# Mutating a minibinder against a clostridial Se/S carrier-like protein

The target was the putative Se/S carrier protein-like domain-containing protein from Clostridia.

Target sequence, possibly a single domain: MNDYIATFHTHLAAIMAHRALSALNVSARMMPVPRALSSSCGTCVRYSADDANTKAMGEDCESVFIVHPGKKEEYELIYSQE

Starting binder sequence: NIELIKENEEELLELVKSNERVREYFREKPGLELVDKEYFERANSVRFEFESPETGDELDVVIARVDGIITVLVRFGGGASDFIFFEIEFNQ

The two are predicted to dock like this:
């Protein structure tokens, strides 16, 4: 079980990803991108799952990070597409 | 297009501040100041970052328009676990 943050190129992409994760019964919430990260749209999805579920994110997913609360490197990049 | 947001950003931000939780947060933390604003043209959204220079308290707001609906995301503080989402009807 990991905490993930996915960023997107558009707000609509974040909405669609949130809906897709919810349909899979993944605990997911939309929020502003943390200040330590940057993104093309300022909106991200934070979710808890055993798997990053990158296929459910769609083609407009920008990056996916594992969240390590309280660690020096709190966000670990695990997926990125150009 | 982002023009509706740009043309109405002051009114939209006031509507965000009228949300009970957001209003209470500003009241509890009167030192909060707008420290950054960024437009995301492709995403049809704007991000406002507030911070208290004296206490380090934070508030982040994202306002976006999707299919005629205005969505608002607010993060309270520096953590990623205290946030709200709501929609505003804004007819122009």
């Amino acid at each position: 079980m990991n905490d993930y943050i996915a960023t997107f190129h558009t707000h609509l992409a974040a909405i669609m990803a949130h809906r897709a994760l919810s349909a899979l019964n993944v605990s997911a919430r939309m929020m502003p991108v943390p200040r330590a990260l940057s993104s093309s749209c300022g909106t991200c999805v934070r979710y808890s799952a055993d798997d990053a579920n990158t296929k459910a994110m769609g083609e407009d997913c920008e990056s996916v990070f594992i969240v390590h609360p309280g660690k020096k490197e709190e966000y670990e990049l695990i997926y990125s597409q150009e | 297009n982002i023009e509706l947001i740009k043309e109405n950003e002051e009114e939209l931000l006031e509507l965000v501040k009228s949300n009970e939780r957001v209003r209470e947060y500003f009241r509890e933390k009167p030192g909060l100041e707008l420290v950054d604003k960024e437009y995301f043209e492709r995403a049809n959204s704007v991000r406002f970052e507030f911070e208290s220079p004296e206490t380090g308290d934070e508030l982040d707001v994202v306002i976006a328009r999707v299919d005629g609906i205005i969505t608002v995301l607010v993060r309270f503080g520096g953590g990623a676990s205290d946030f709200i989402f709501f929609e505003i009807e804004f007819n122009q």

Nothing was measured at the bench: all structures and outcomes here were computed.

## Round 1: p.Ala43Ser

We began in a binder loop, where Ala43, which rested against the target's Thr10 and Cys41, became serine. The variant scored above the starting design and was carried forward.

Ser43 lay against target His11 and hydrogen-bonded to its backbone, while binder Ala80 stopped packing against target Arg46. Serine adds only a hydroxyl, so it probably gained a polar partner without demanding much room.

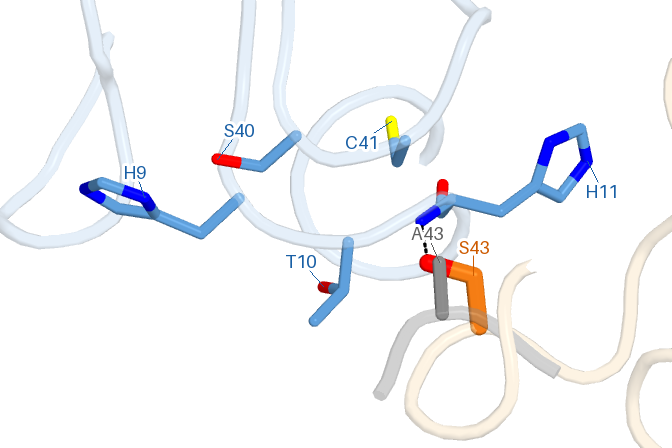
Binder p.Ala43Ser, with the old side chain gray, the new one orange, and target His9, Thr10, His11, Ser40 and Cys41 blue. Dashes in these pictures mark polar contacts in a single prediction; a bond that most other predictions lack is treated as absent in the text.

## Round 2: p.Ser81Glu

Next, glutamate replaced Ser81, a binder loop residue with no lasting target contact. The mutation was predicted to be severely damaging and was dropped.

The binder could no longer be placed reliably on the target, so the contacts offered no explanation. The loop may have had trouble accommodating a longer, charged side chain.

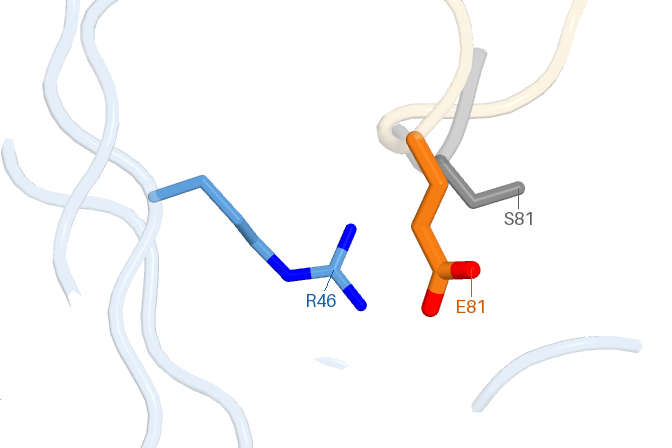
Binder p.Ser81Glu, shown with target Arg46.

## Round 3: p.Gly78Phe

In the same binder loop, Gly78 only grazed target Tyr75. With phenylalanine there, the variant scored far below the best design so far, and glycine stayed.

No dependable binding arrangement emerged. Glycine permits backbone shapes that other residues resist, so a bulky replacement may have distorted the loop.

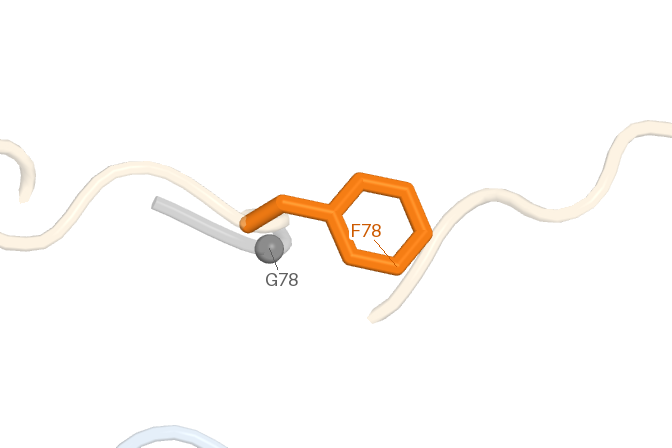
Binder p.Gly78Phe laid onto the earlier design's pose, with no target residue near enough to draw.

## Round 4: p.Glu51Asp/p.Phe83Ser

Here two binder mutations came together. Glu51 in strand 2, salt-bridged to target Arg35, became aspartate, and Phe83 in strand 5, lying against target Arg29 and Met31, became serine. In silico, the pair outperformed the best design so far by a wide margin, and both were kept.

Asp51 preserved the salt bridge, and Ser83 hydrogen-bonded to target Arg29. Binder Asp60 also gained packing against target Pro32, and binder Ala80 regained it against target Arg46. The smaller side chains may have let the surfaces settle together, but neither mutation was tried alone, so the credit could not be divided.

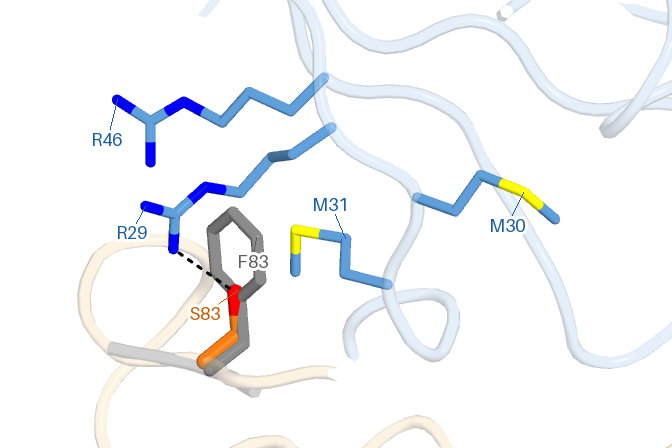
Binder p.Phe83Ser with target Arg29, Met30, Met31 and Arg46.

## Round 5: p.Leu73Phe/p.Ala80Leu

Leu73, in binder strand 4, nestled against target Met30, Met31, Pro32 and Thr43. The binder's loop residue Ala80 touched target Met31 and Arg46, hydrogen-bonding to the latter through its own backbone. Enlarged to phenylalanine and leucine respectively, they gave a variant that underperformed in silico and was set aside.

Phe73 kept the old neighbors except Met31, while Leu80 had no stable contact. Among other shifts, binder Ser43 traded target His11 for Cys41, and binder Ser45 took up His11. Extra bulk at either position could have nudged the whole interface.

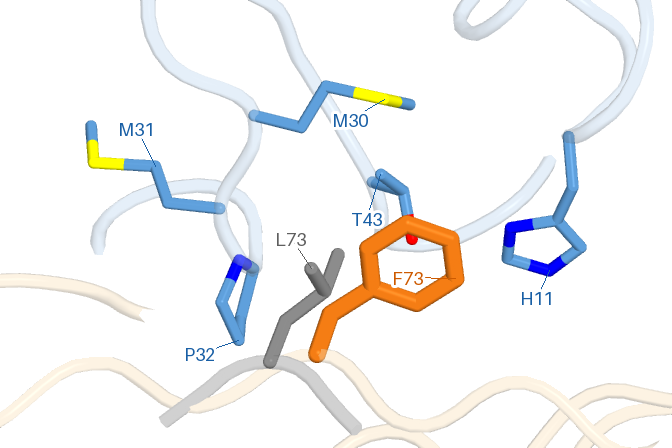
Binder p.Leu73Phe among target His11, Met30, Met31, Pro32 and Thr43.

## Round 6: p.Val74Tyr

One step along strand 4, binder Val74, which just brushed target Pro32, became tyrosine. This was predicted to be tolerated, with no clear gain, so valine remained.

Tyrosine likewise only skimmed Pro32, suggesting that this side chain contributed little to the interface. Binder Arg75 and Ala80 lost touch with target Met31, and Ala80 lost its hydrogen bond to target Arg46, at no evident cost.

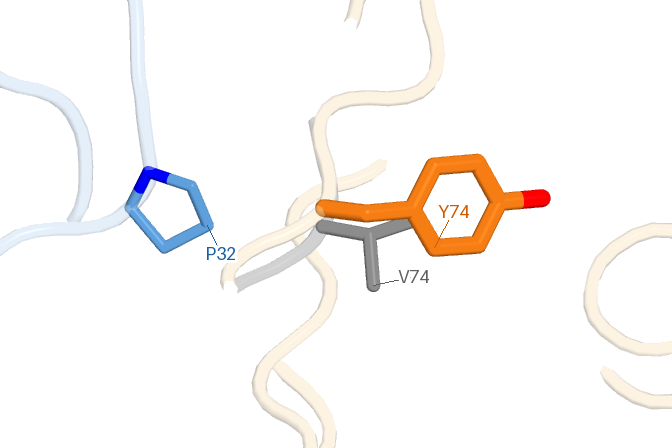
Binder p.Val74Tyr beside target Pro32.

## Round 7: p.Arg75Met

Binder Arg75, also in strand 4, leaned on target Met31 and Pro32, with its positive charge near that of target Arg35. What happened when methionine took its place? The variant scored far below the best design so far and was discarded.

Removing a like charge might have been expected to help, yet no trustworthy complex was predicted, and the contacts left the result unexplained.

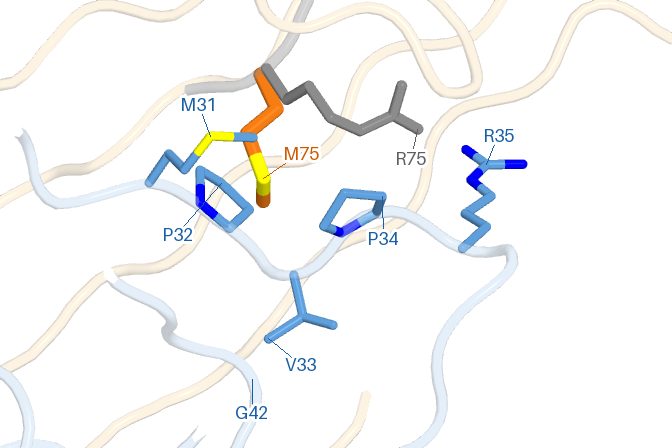
Binder p.Arg75Met overlaid on the earlier design's pose, with target Met31, Pro32, Val33, Pro34, Arg35 and Gly42.

## Round 8: p.Thr71Gln

Thr71, in binder strand 4, had hydrogen-bonded to target His11 at the start but by now had no consistent partner. Its mutation to glutamine was predicted to be advantageous, and this became the best design so far.

Gln71 formed a hydrogen bond to target His11, although binder Ala80 slipped away from target Met31. Glutamine's longer reach probably spanned a gap that threonine no longer could.

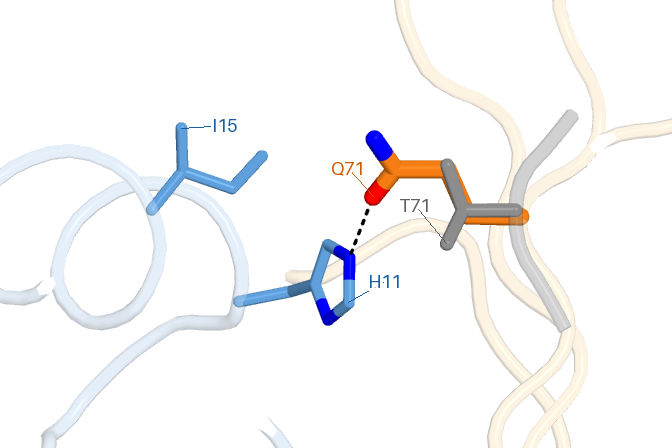
Binder p.Thr71Gln with target His11 and Ile15.

## Round 9: p.Ser43Tyr

Back in the binder loop at Ser43, which touched target His11 and bonded to its backbone, tyrosine went in. The variant underperformed badly in silico, so serine was retained.

Tyr43 rested on target Thr10 instead, the His11 bond disappeared, and binder Arg42 lost its own contact with Thr10. Tyrosine also carries a hydroxyl, but its ring was probably too large for a spot that had accepted alanine and serine.

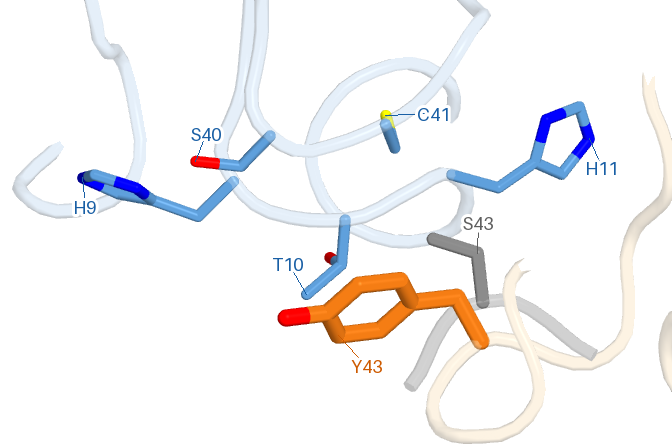
Binder p.Ser43Tyr with target His9, Thr10, His11, Ser40 and Cys41.

## Round 10: p.Asp51Trp

Tryptophan then replaced binder Asp51, the strand 2 residue salt-bridged to target Arg35. The change was predicted to be highly damaging and went no further.

The binder's position became uncertain. A large neutral ring cannot pair with arginine's charge as aspartate or glutamate can, so lost attraction, added bulk or both were plausible causes.

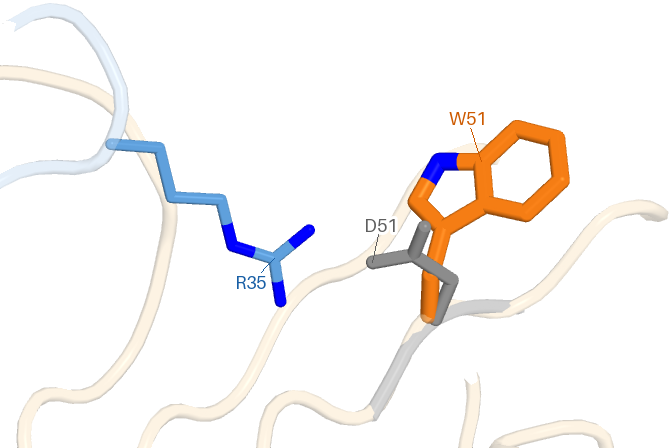
Binder p.Asp51Trp superimposed on the earlier design's pose, with target Arg35.

## Round 11: p.Arg75Ala

By this stage, binder Arg75 touched target Pro32 and Pro34, still close to the like charge of target Arg35. With alanine there, the variant scored about level with the best design so far, which kept its arginine.

Ala75 still reached Pro32, and binder Ala80 recovered contact with target Met31. Arginine therefore seemed dispensable, and its loss alone was an unlikely explanation for the methionine result, although that round had preceded p.Thr71Gln.

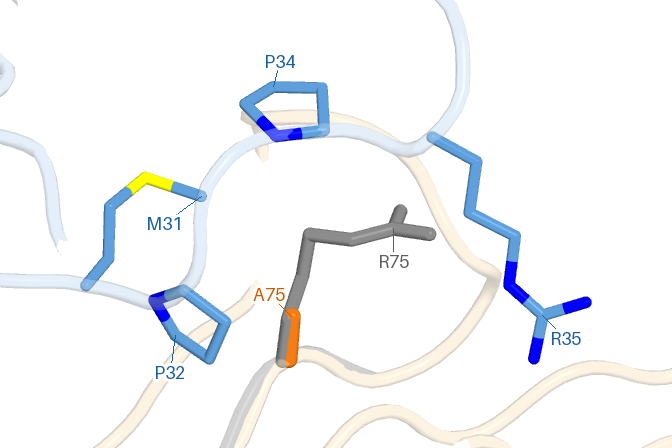
Binder p.Arg75Ala with target Met31, Pro32, Pro34 and Arg35.

## Round 12: p.Phe50Asp/p.Glu58Asn

Both of these binder residues engaged target Arg35: Phe50 in strand 2 through a backbone hydrogen bond, and Glu58 in strand 3 through packing and a salt bridge. They became aspartate and asparagine, respectively. The pair scored far below the best design so far, and neither was adopted.

No convincing docked structure resulted. Asparagine removed a charge facing Arg35, while losing phenylalanine may have unsettled the strand; either could have been responsible.

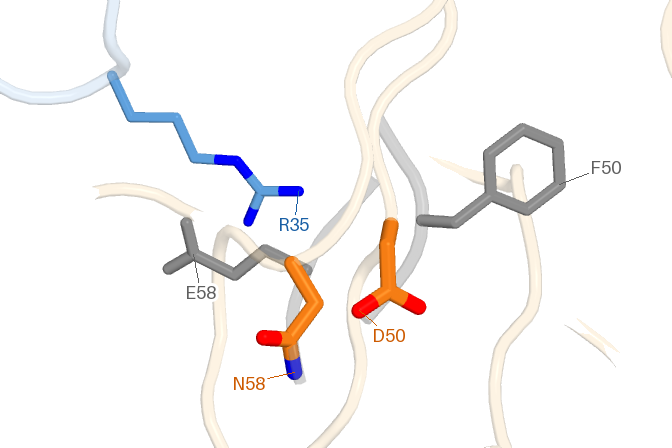
Binder p.Phe50Asp/p.Glu58Asn laid onto the earlier design's pose, with target Arg35.

## Round 13: p.Val62His

In binder strand 3, Val62 sat against target Pro32 and Gly42. Histidine at this position underperformed valine in silico and was not kept.

His62 held both contacts and added a hydrogen bond to target Thr43, but binder Leu73 lost its packing on that same threonine. The new bond apparently did not pay for disturbing a snug nonpolar fit.

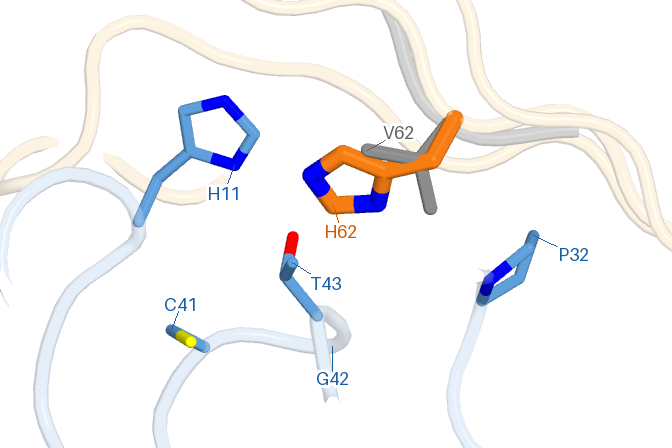
Binder p.Val62His among target His11, Pro32, Cys41, Gly42 and Thr43.

## Round 14: p.Asp60Ile

On the same binder strand, Asp60 touched target Pro32 and Arg35 and formed a salt bridge with the arginine. Swapping it for isoleucine was predicted to be very damaging, so aspartate stayed.

Ile60 kept only Pro32. Binder Phe50 also lost its backbone bond to Arg35, and binder Arg47 lost its bond to the backbone of target Gly42. The aspartate had probably helped hold Arg35 in place for its other partners.

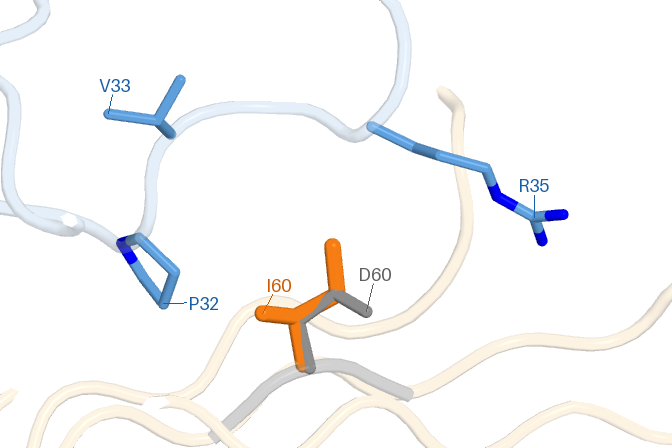
Binder p.Asp60Ile with target Pro32, Val33 and Arg35.

## Round 15: p.Asp60Ala/p.Ala64Gln

Binder Asp60, the partner of target Pro32 and Arg35, now became alanine, while Ala64, further along strand 3 against target His11, became glutamine. In silico, this combination greatly underperformed the best design so far and was abandoned.

The modelled complex was too uncertain to read. Losing the salt bridge would fit the isoleucine result, but crowding by glutamine could not be excluded.

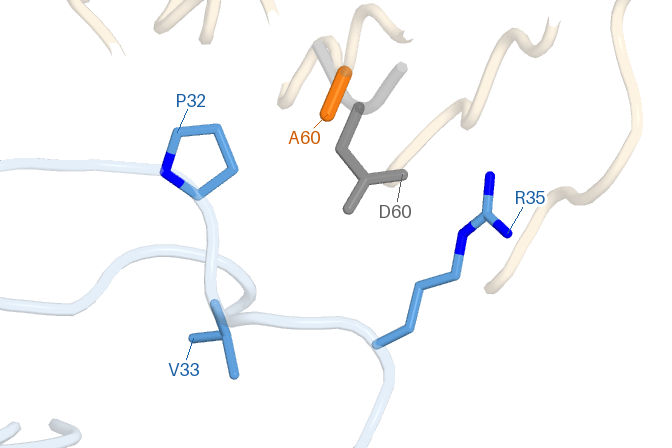
Binder p.Asp60Ala with target Pro32, Val33 and Arg35.

## Round 16: p.Arg23Glu

In binder helix 2, Arg23 had no persistent contact with the target, and glutamate reversed its charge. The variant scored much the same as the best design so far and was not carried forward.

Glu23 found no target partner either, which probably explained the indifference.

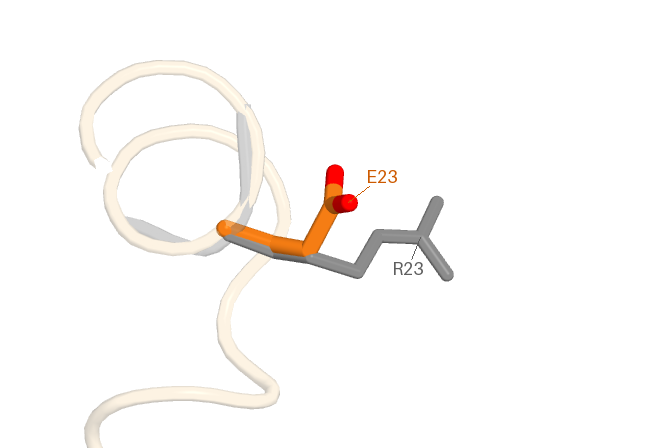
Binder p.Arg23Glu, with no target residue close enough to show.

## Round 17: p.Asp51Pro

Proline took the place of binder Asp51, the strand 2 salt-bridge partner of target Arg35. The result scored far below the best design so far and was rejected.

No reliable binding mode was found. Like tryptophan, proline removed the negative charge, a likely shared cause, and its constrained backbone may also have bent the strand.

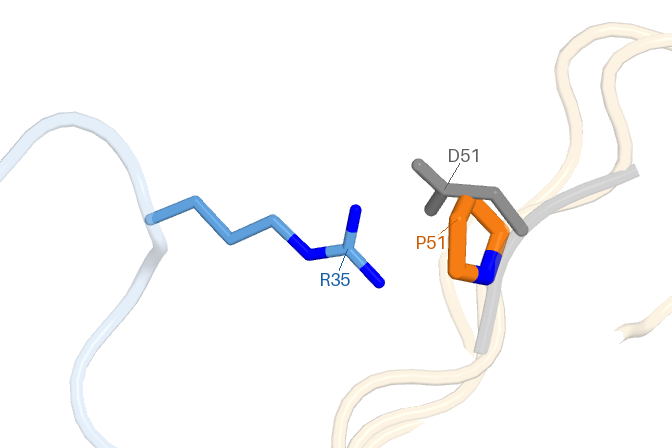
Binder p.Asp51Pro overlaid on the earlier design's pose, with target Arg35.

## The combined design: p.Ala43Ser/p.Glu51Asp/p.Thr71Gln/p.Phe83Ser

The best design overall came from round 8 and included the mutations of rounds 1 and 4. It scored far above the start, and its interface was predicted with confidence.

Final binder sequence: NIELIKENEEELLELVKSNERVREYFREKPGLELVDKEYFERSNSVRFEFDSPETGDELDVVIARVDGIIQVLVRFGGGASDSIFFEIEFNQ

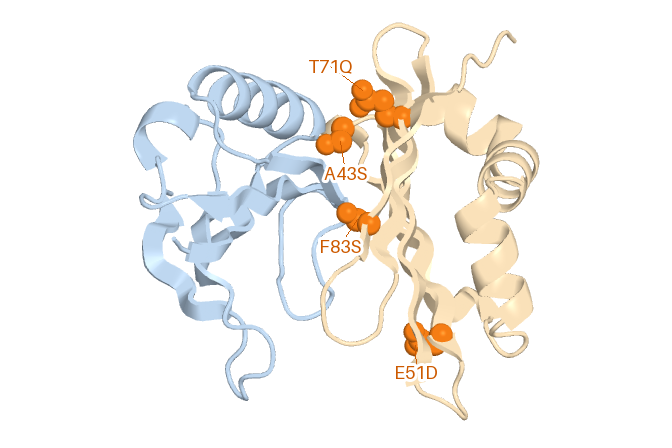
The whole final complex, with the target pale blue, the binder pale orange, and side chains that differ from the start as orange spheres.

So what did this target want from a binder? Above all, the predictions favored acidic side chains around target Arg35, supplied by binder Glu49, Asp51, Glu58 and Asp60 and supported by the backbone of Phe50. Every variant that removed one of those acids fared much worse, although Glu49 was never mutated and Glu58 changed only in a pair.

At target His11, they favored hydrogen-bonding partners of suitable length: a small serine at binder position 43 and a longer glutamine at 71. Against the target stretch from Met30 to Pro32, they favored aliphatic packing by binder Val62 and probably Leu73. Binder Ser83 offered target Arg29 a polar partner, though its predicted benefit was seen only together with Asp51.

The predictions argued against large rings at binder positions 43, 51 and 62, proline at 51, methionine at 75, and enlarging 73 and 80 together. They also favored leaving binder Gly78 and Ser81 alone, even though those loop residues hardly met the target.